Student: The target is a DUF2249 domain-containing protein from Ignavibacteriota: MTFTAPEWVKENKTAFEYDAQLDLMKGIHPLNFVLSKMEELQSDEIFVLKTGFVPQPLIDKMNELGYQTFTEVVSTSLFHTYIKK

The starting binder is a nanobody: QVQLQESGGGLVQAGGSLTLSCAVSGLTLSSSDTGWFRQAPGKEREFVAAIFSRDGSTYYTDSVKGRFTISRDNAKNTVFLQMNSLKPEDTAVYYCAASSYAALNPVAFEWSVRYWGQGTQVTVSS

The predicted pose of the binder on its target:
């Protein structure tokens, strides 16, 4: 199994980063914030979501909406999900 | 590898009771948050109840509080949802869910769900 980040992860600039872990631990839903930022995002830009777990339901929602995603395992408790239009 | 198998669904009259079971393999309930979601026809899947691995605490969506009870048997690696005083509005496919992350609130649980069962139909007739 080959694991390789898509080229757009390296080629496109990051426009937004959001560390959602604190909000999630407080019981704050991150989805509306993420959706709002994705609407502002340019086609050659990246939104980076940071969490302490793989946020599969959010990934699934982003893919359903037509966005592209890639999730990097940074450590056992830190994951970066890259999202583009 | 990880499998969640629901059972216990069926047809029941309003006011009746059902117990749903979720047999879990490939992960250990003592270290994994688990819960139940449901999806009614034409609606998005919604959170129903969760039981957290850390302290066994439970959470329920408002519409089921006082009527539904989530529990688990760690030795049998099985999660249960006791549904009492059923209403037609409870009609849905019920899904067992599990997280690889030990959350302490329903929002963190919802967004950390990694595994779903196939669903079991519950139909409440008026």
């Amino acid at each position: 199994m080959t694991f390789t980040a898509p080229e757009w992860v390296k080629e496109n600039k990051t426009a937004f980063e959001y560390d959602a872990q604190l909000d999630l631990m407080k019981g704050i839903h991150p989805l509306n914030f993420v959706l709002s930022k994705m609407e502002e995002l340019q086609s050659d830009e990246i939104f980076v979501l940071k969490t302490g777990f793989v946020p599969q339901p959010l990934i699934d929602k982003m893919n359903e909406l037509g966005y592209q995603t890639f999730t990097e395992v940074v450590s056992t408790s830190l994951f970066h999900t890259y999202i583009k239009k | 590898q990880v499998q969640l198998q629901e059972s216990g669904g069926g047809l029941v009259q309003a006011g009746g009771s059902l117990t749903l079971s979720c047999a879990v393999s490939g992960l250990t309930l003592s270290s994994s948050d688990t819960g139940w979601f449901r999806q009614a026809p034409g609606k998005e899947r919604e959170f129903v109840a969760a039981i957290f691995s850390r302290d066994g605490s439970t959470y329920y969506t408002d519409s089921v509080k006082g009527r539904f009870t989530i529990s688990r048997d760690n030795a049998k690696n099985t999660v249960f949802l006791q549904m009492n005083s059923l209403k037609p509005e409870d009609t849905a496919v019920y899904y067992c869910a599990a997280s690889s992350y030990a959350a302490l609130n329903p929002v963190a649980f919802e967004w950390s769900v990694r595994y779903w069962g196939q669903g079991t139909q519950v139909t409440v007739s008026s």

What is the site like?

Tutor: Numbering each chain sequentially, it spans two main stretches of the target, Gln21 to Leu31 and Gly52 to Glu64. Their helices and loops mix nonpolar residues such as Leu24, Met25 and Phe53 with polar ones such as His29 and Lys61. Every structure and binding outcome here is computed, not measured. The starting nanobody has no reliable pose.

Student: What does the first trial, N105F in the binder's CDR3 loop, do?

Tutor: It is predicted to diminish binding. Neither the amide nor the aromatic version docks convincingly, so contacts cannot say why. The start remains our reference, the best design so far.

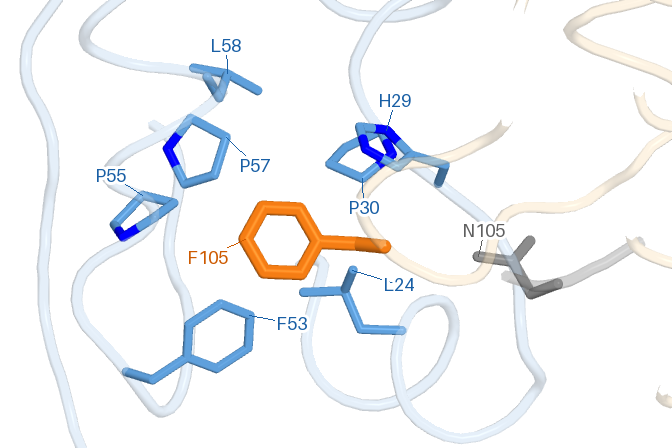
N105F near target Leu24, His29 and Phe53, with the old binder laid onto the new pose, the old side chain gray, the new orange and target residues blue. These views use one predicted model apiece and draw its polar contacts as dashes; a bond that most other predictions lack is treated as absent in the text.

Student: And A102P, in the same loop?

Tutor: This change is predicted to boost binding and joins the reference. Binder Pro102 makes no lasting target contact. Proline restricts the backbone, so it may help by shaping CDR3.

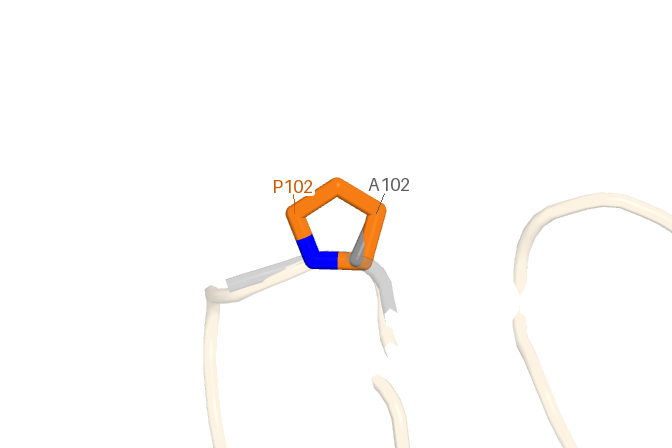
A102P, with no target residue close enough to draw.

Student: What about F52L, in CDR2?

Tutor: It is predicted to boost binding too, and is carried forward. Neither the binder's Phe52 nor the smaller leucine steadily touches the target, so contacts leave the gain unexplained.

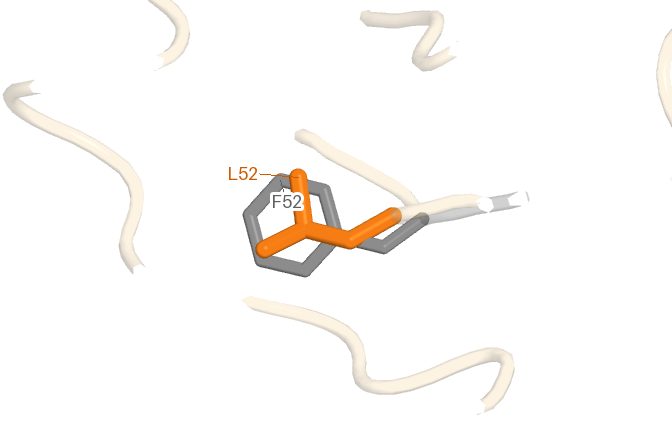
F52L, with no target residue within drawing range.

Student: How does Y101F/V107I fare?

Tutor: The pair is predicted to diminish binding sharply. In the reference, CDR3's Tyr101 rests on target Phe53, and its Val107 on target Gly27 and His29. With a hydroxyl removed and a methyl added, no dependable pose remains. Either change could be responsible.

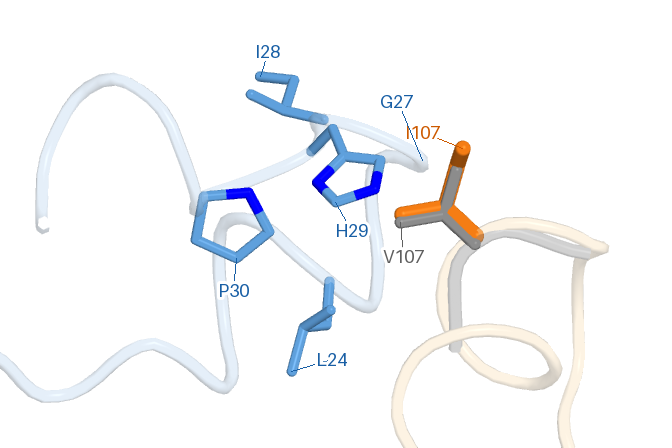
V107I beside target Gly27, Ile28 and His29.

Student: And S112L, further along CDR3?

Tutor: It is predicted to diminish binding greatly. Binder Ser112 lies against target Phe53, whereas the leucine variant cannot be placed with confidence. Leucine often suits an aromatic neighbour, but there may be too little room here.

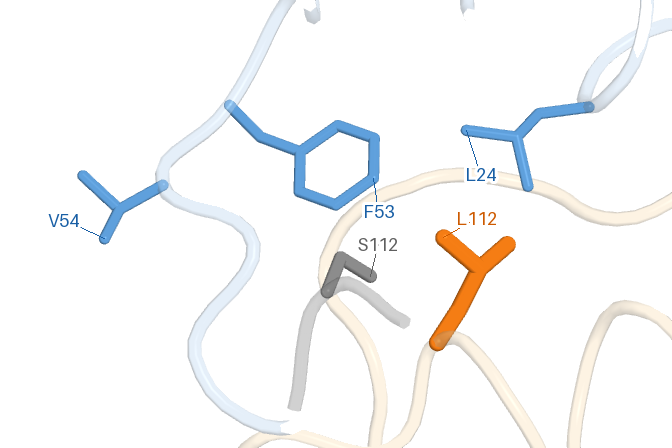
S112L near target Leu24, Phe53 and Val54.

Student: What comes of V107A/S112Y?

Tutor: Together they are predicted to diminish binding steeply. Alanine trims the side chain that meets target Gly27 and His29, while tyrosine adds a large ring where serine meets target Phe53. The pose becomes uncertain, and the two effects cannot be separated.

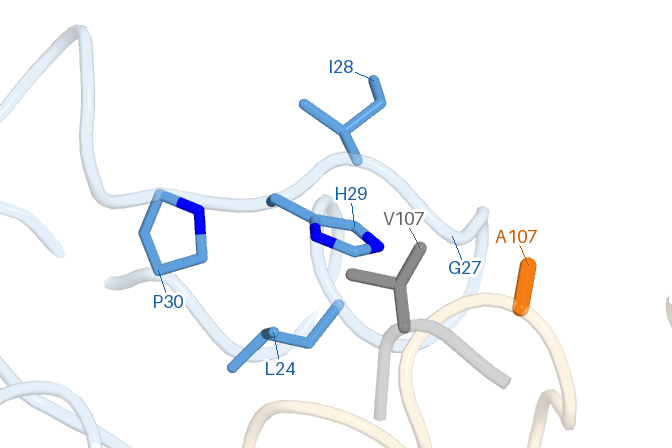
V107A beside target Gly27, His29 and Pro30.

Student: What about E110L?

Tutor: Leucine here is predicted to diminish binding severely. Glu110, in CDR3, hydrogen-bonds to target His29. A hydrocarbon side chain cannot make that bond, which may be why the variant lacks a reliable pose.

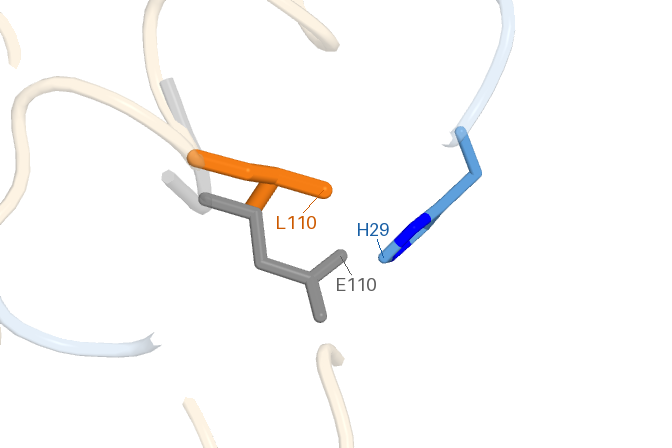
E110L and target His29, with the variant laid onto the earlier design's pose.

Student: And N105E?

Tutor: It is predicted to diminish binding by a wide margin. In the reference, binder Asn105 hydrogen-bonds to the backbone of target Leu24 and Met25, while glutamate only leans on Met25. It is longer and lacks the amide's donor group, which probably matters beside backbone carbonyls. Binder Trp111 also loses its hydrogen bond and packing with target His29.

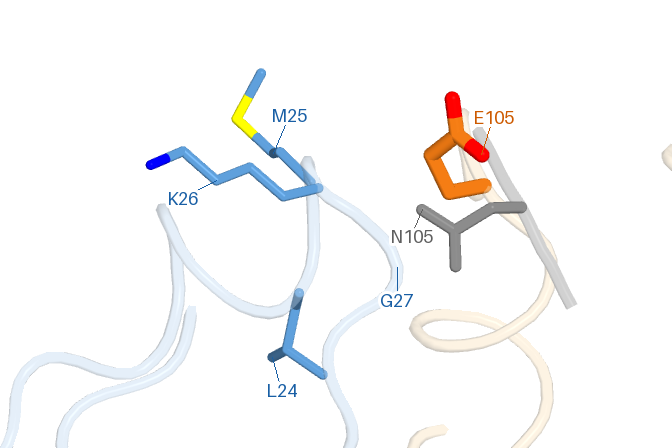
N105E alongside target Leu24, Met25, Lys26 and Gly27.

Student: What happens with L104I/A108I?

Tutor: This pair is predicted to boost binding greatly and becomes the new reference. In CDR3, Leu104 only grazes target Met25, and Ala108 only grazes target Leu24 and Phe53. Afterwards both isoleucines sit against Met25, and binder Ile108 also presses on Leu24. Better coverage of this nonpolar patch plausibly outweighs binder Trp111's lost packing against target His29, though this trial isolates neither change.

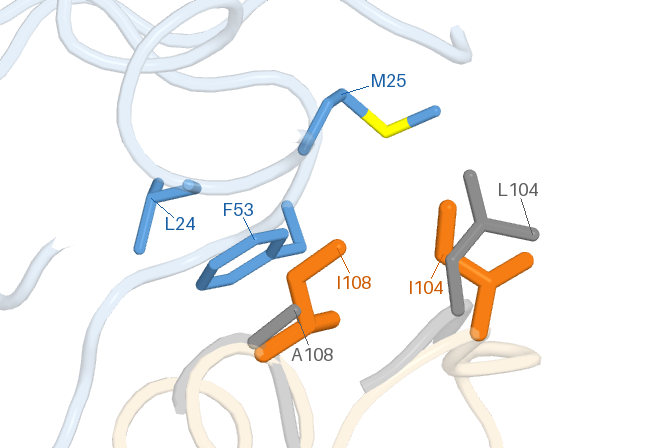
L104I/A108I with target Leu24, Met25 and Phe53.

Student: How does S112L do on this reference?

Tutor: Again it is predicted to diminish binding greatly. Serine still contacts target Phe53, and leucine again leaves the docking unresolved. The same result in two backgrounds strengthens the case for a small residue.

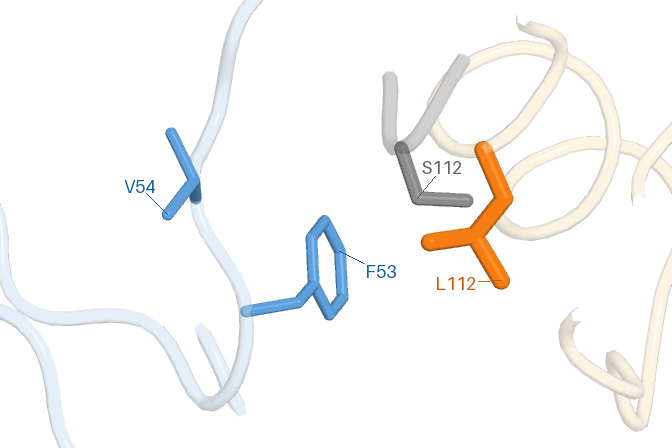
S112L next to target Phe53 and Val54.

Student: And N105Y?

Tutor: Tyrosine is predicted to diminish binding sharply. The amide that bonds to the backbone of target Leu24 and Met25 is gone, and no trustworthy pose emerges. Tyrosine can donate a hydrogen bond, but its hydroxyl probably reaches too far.

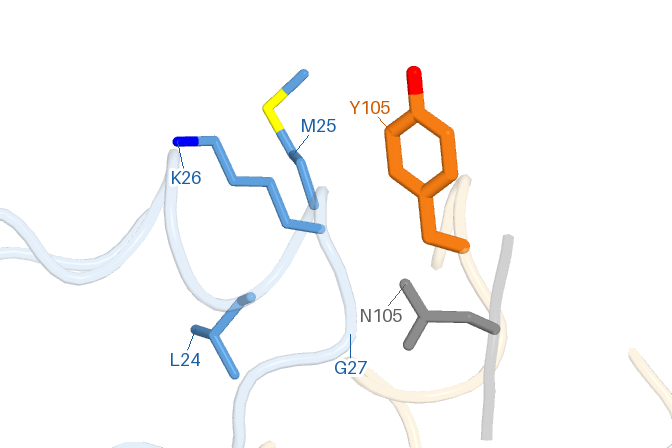
N105Y by target Leu24 through Gly27.

Student: What does Y101W do?

Tutor: It is predicted to diminish binding heavily. Binder Tyr101 now hydrogen-bonds to target Gln21 as well as resting on target Phe53. Tryptophan is bulkier and lacks the hydroxyl, and either difference might account for its uncertain placement.

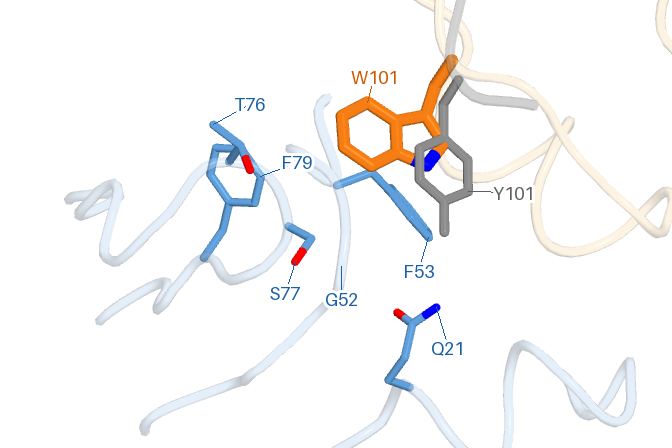
Y101W among target residues including Gln21, Phe53 and Phe79.

Student: And Y101V/V113I?

Tutor: These changes are predicted to diminish binding, though less drastically. Binder Val101 keeps contact with target Phe53 but loses the bond to target Gln21. At binder position 113, both side chains merely brush target Gln56 and Pro57. A like-charge approach between binder Glu44 and target Glu64 also disappears, without rescuing the design. The missing hydrogen bond is a plausible cause, but is not tested alone.

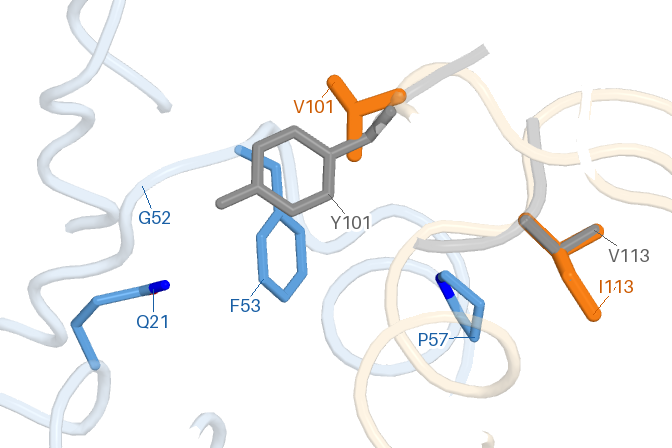
Y101V/V113I with target Gln21, Gly52, Phe53 and Pro57.

Student: What about I108A/E110D?

Tutor: The combination is predicted to diminish binding strongly. Binder position 108 goes from resting on target Leu24 and Met25 to skimming Leu24 and Phe53, while either acid at 110 hardly reaches target His29 and Pro57. Binder Trp111 loses its bond to His29 and its packing on Pro57, and gains contact with target Leu49 and Pro55. The effects thus extend beyond the changed residues.

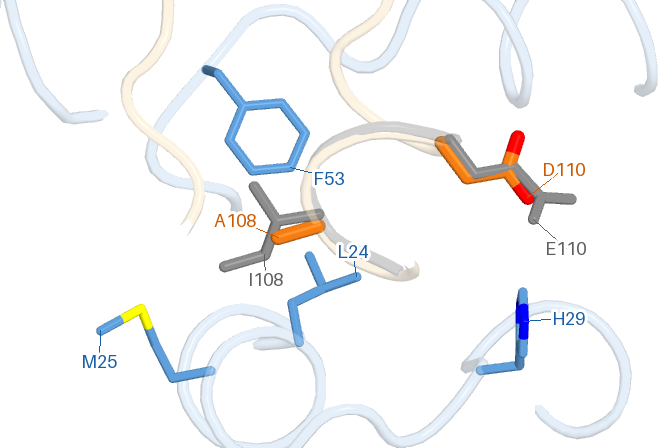
I108A/E110D with target Leu24, Met25, His29 and Phe53.

Student: And E110D alone?

Tutor: By itself it is also predicted to diminish binding strongly. Aspartate gains a hydrogen bond to target His29, which glutamate scarcely touches in this reference. Yet binder Trp111 again trades target Pro57 for Leu49 and Pro55. The shorter acid may pull the loop out of position, so an added hydrogen bond need not help.

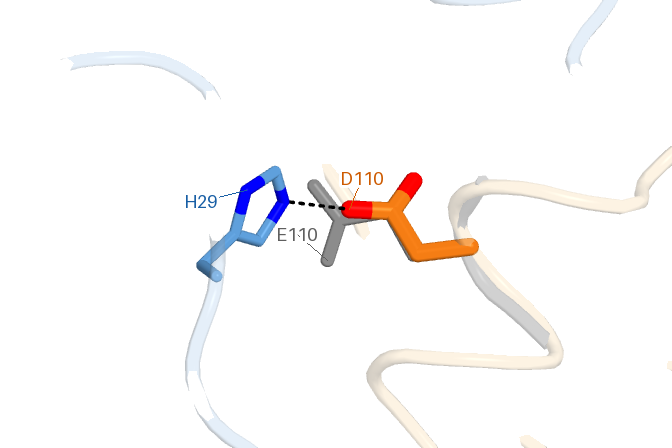
E110D beside target His29.

Student: How does N105D fare?

Tutor: This change is predicted to diminish binding severely, and the pose becomes unreliable. Aspartate nearly matches asparagine in size but is charged and cannot donate hydrogen bonds. That suggests the backbone of target Leu24 and Met25 needs the amide itself.

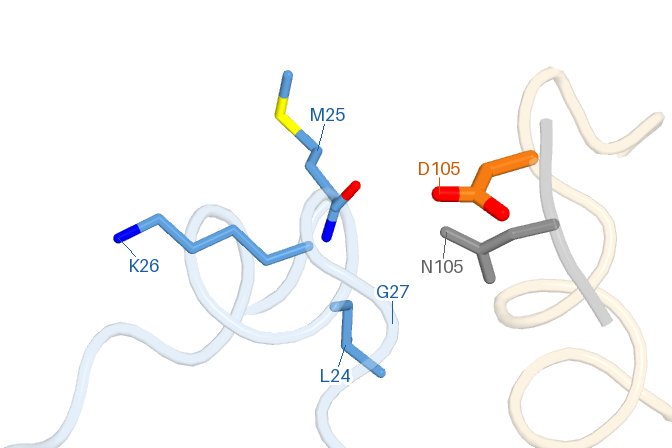
N105D near target Leu24, Met25, Lys26 and Gly27.

Student: And V113W?

Tutor: It is predicted to diminish binding greatly. Binder Val113 only brushes target Gln56 and Pro57, and tryptophan leaves no credible docking. Such light contacts explain little, though the large ring may disturb CDR3.

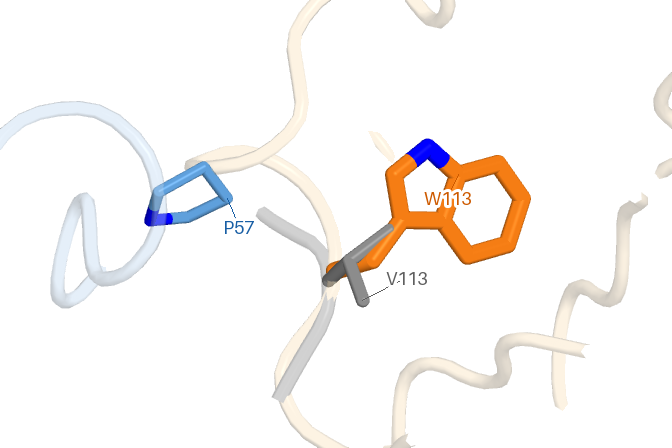
V113W and target Pro57, with the variant laid onto the earlier design's pose.

Student: Which design is best overall?

Tutor: The one carrying F52L/A102P/L104I/A108I, with a confidently modelled interface and far better predicted binding than the start: QVQLQESGGGLVQAGGSLTLSCAVSGLTLSSSDTGWFRQAPGKEREFVAAILSRDGSTYYTDSVKGRFTISRDNAKNTVFLQMNSLKPEDTAVYYCAASSYPAINPVIFEWSVRYWGQGTQVTVSS

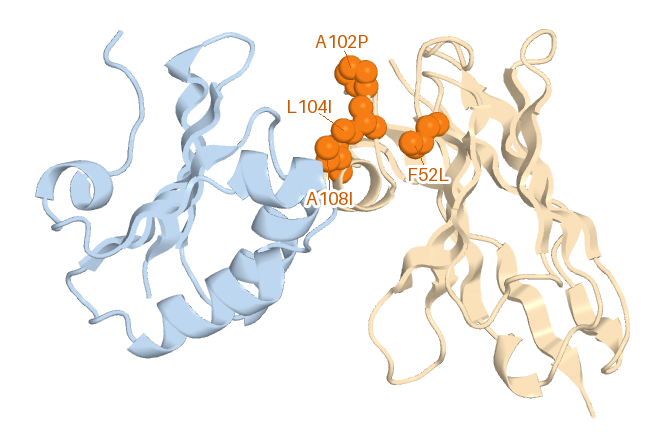
The final complex, with the target pale blue, the binder pale orange and side chains that differ from the start as orange spheres.

Student: So what does this target want from a binder?

Tutor: The predictions favor an interface carried by CDR3. Its Trp111, never itself changed, nestles among target Leu24, Pro30, Leu31, Phe53, Pro57 and Leu58 and hydrogen-bonds to His29. Nonpolar, branched side chains extend the contact: binder Ile104 and Ile108 on the target's Leu24 and Met25 patch, and binder Val107 against target Gly27 and His29.

They also favor precise polar groups on the binder: Asn105's amide for the target backbone, Tyr101's hydroxyl and ring for target Gln21 and Phe53, a small Ser112, and glutamate's length at 110. Framework Glu44 adds a salt bridge to target Lys61, while binder Pro102 and Leu52 seem to help indirectly. The models argue against replacing Asn105 or Glu110, even with close relatives, and against bulky side chains at binder positions 112 and 113.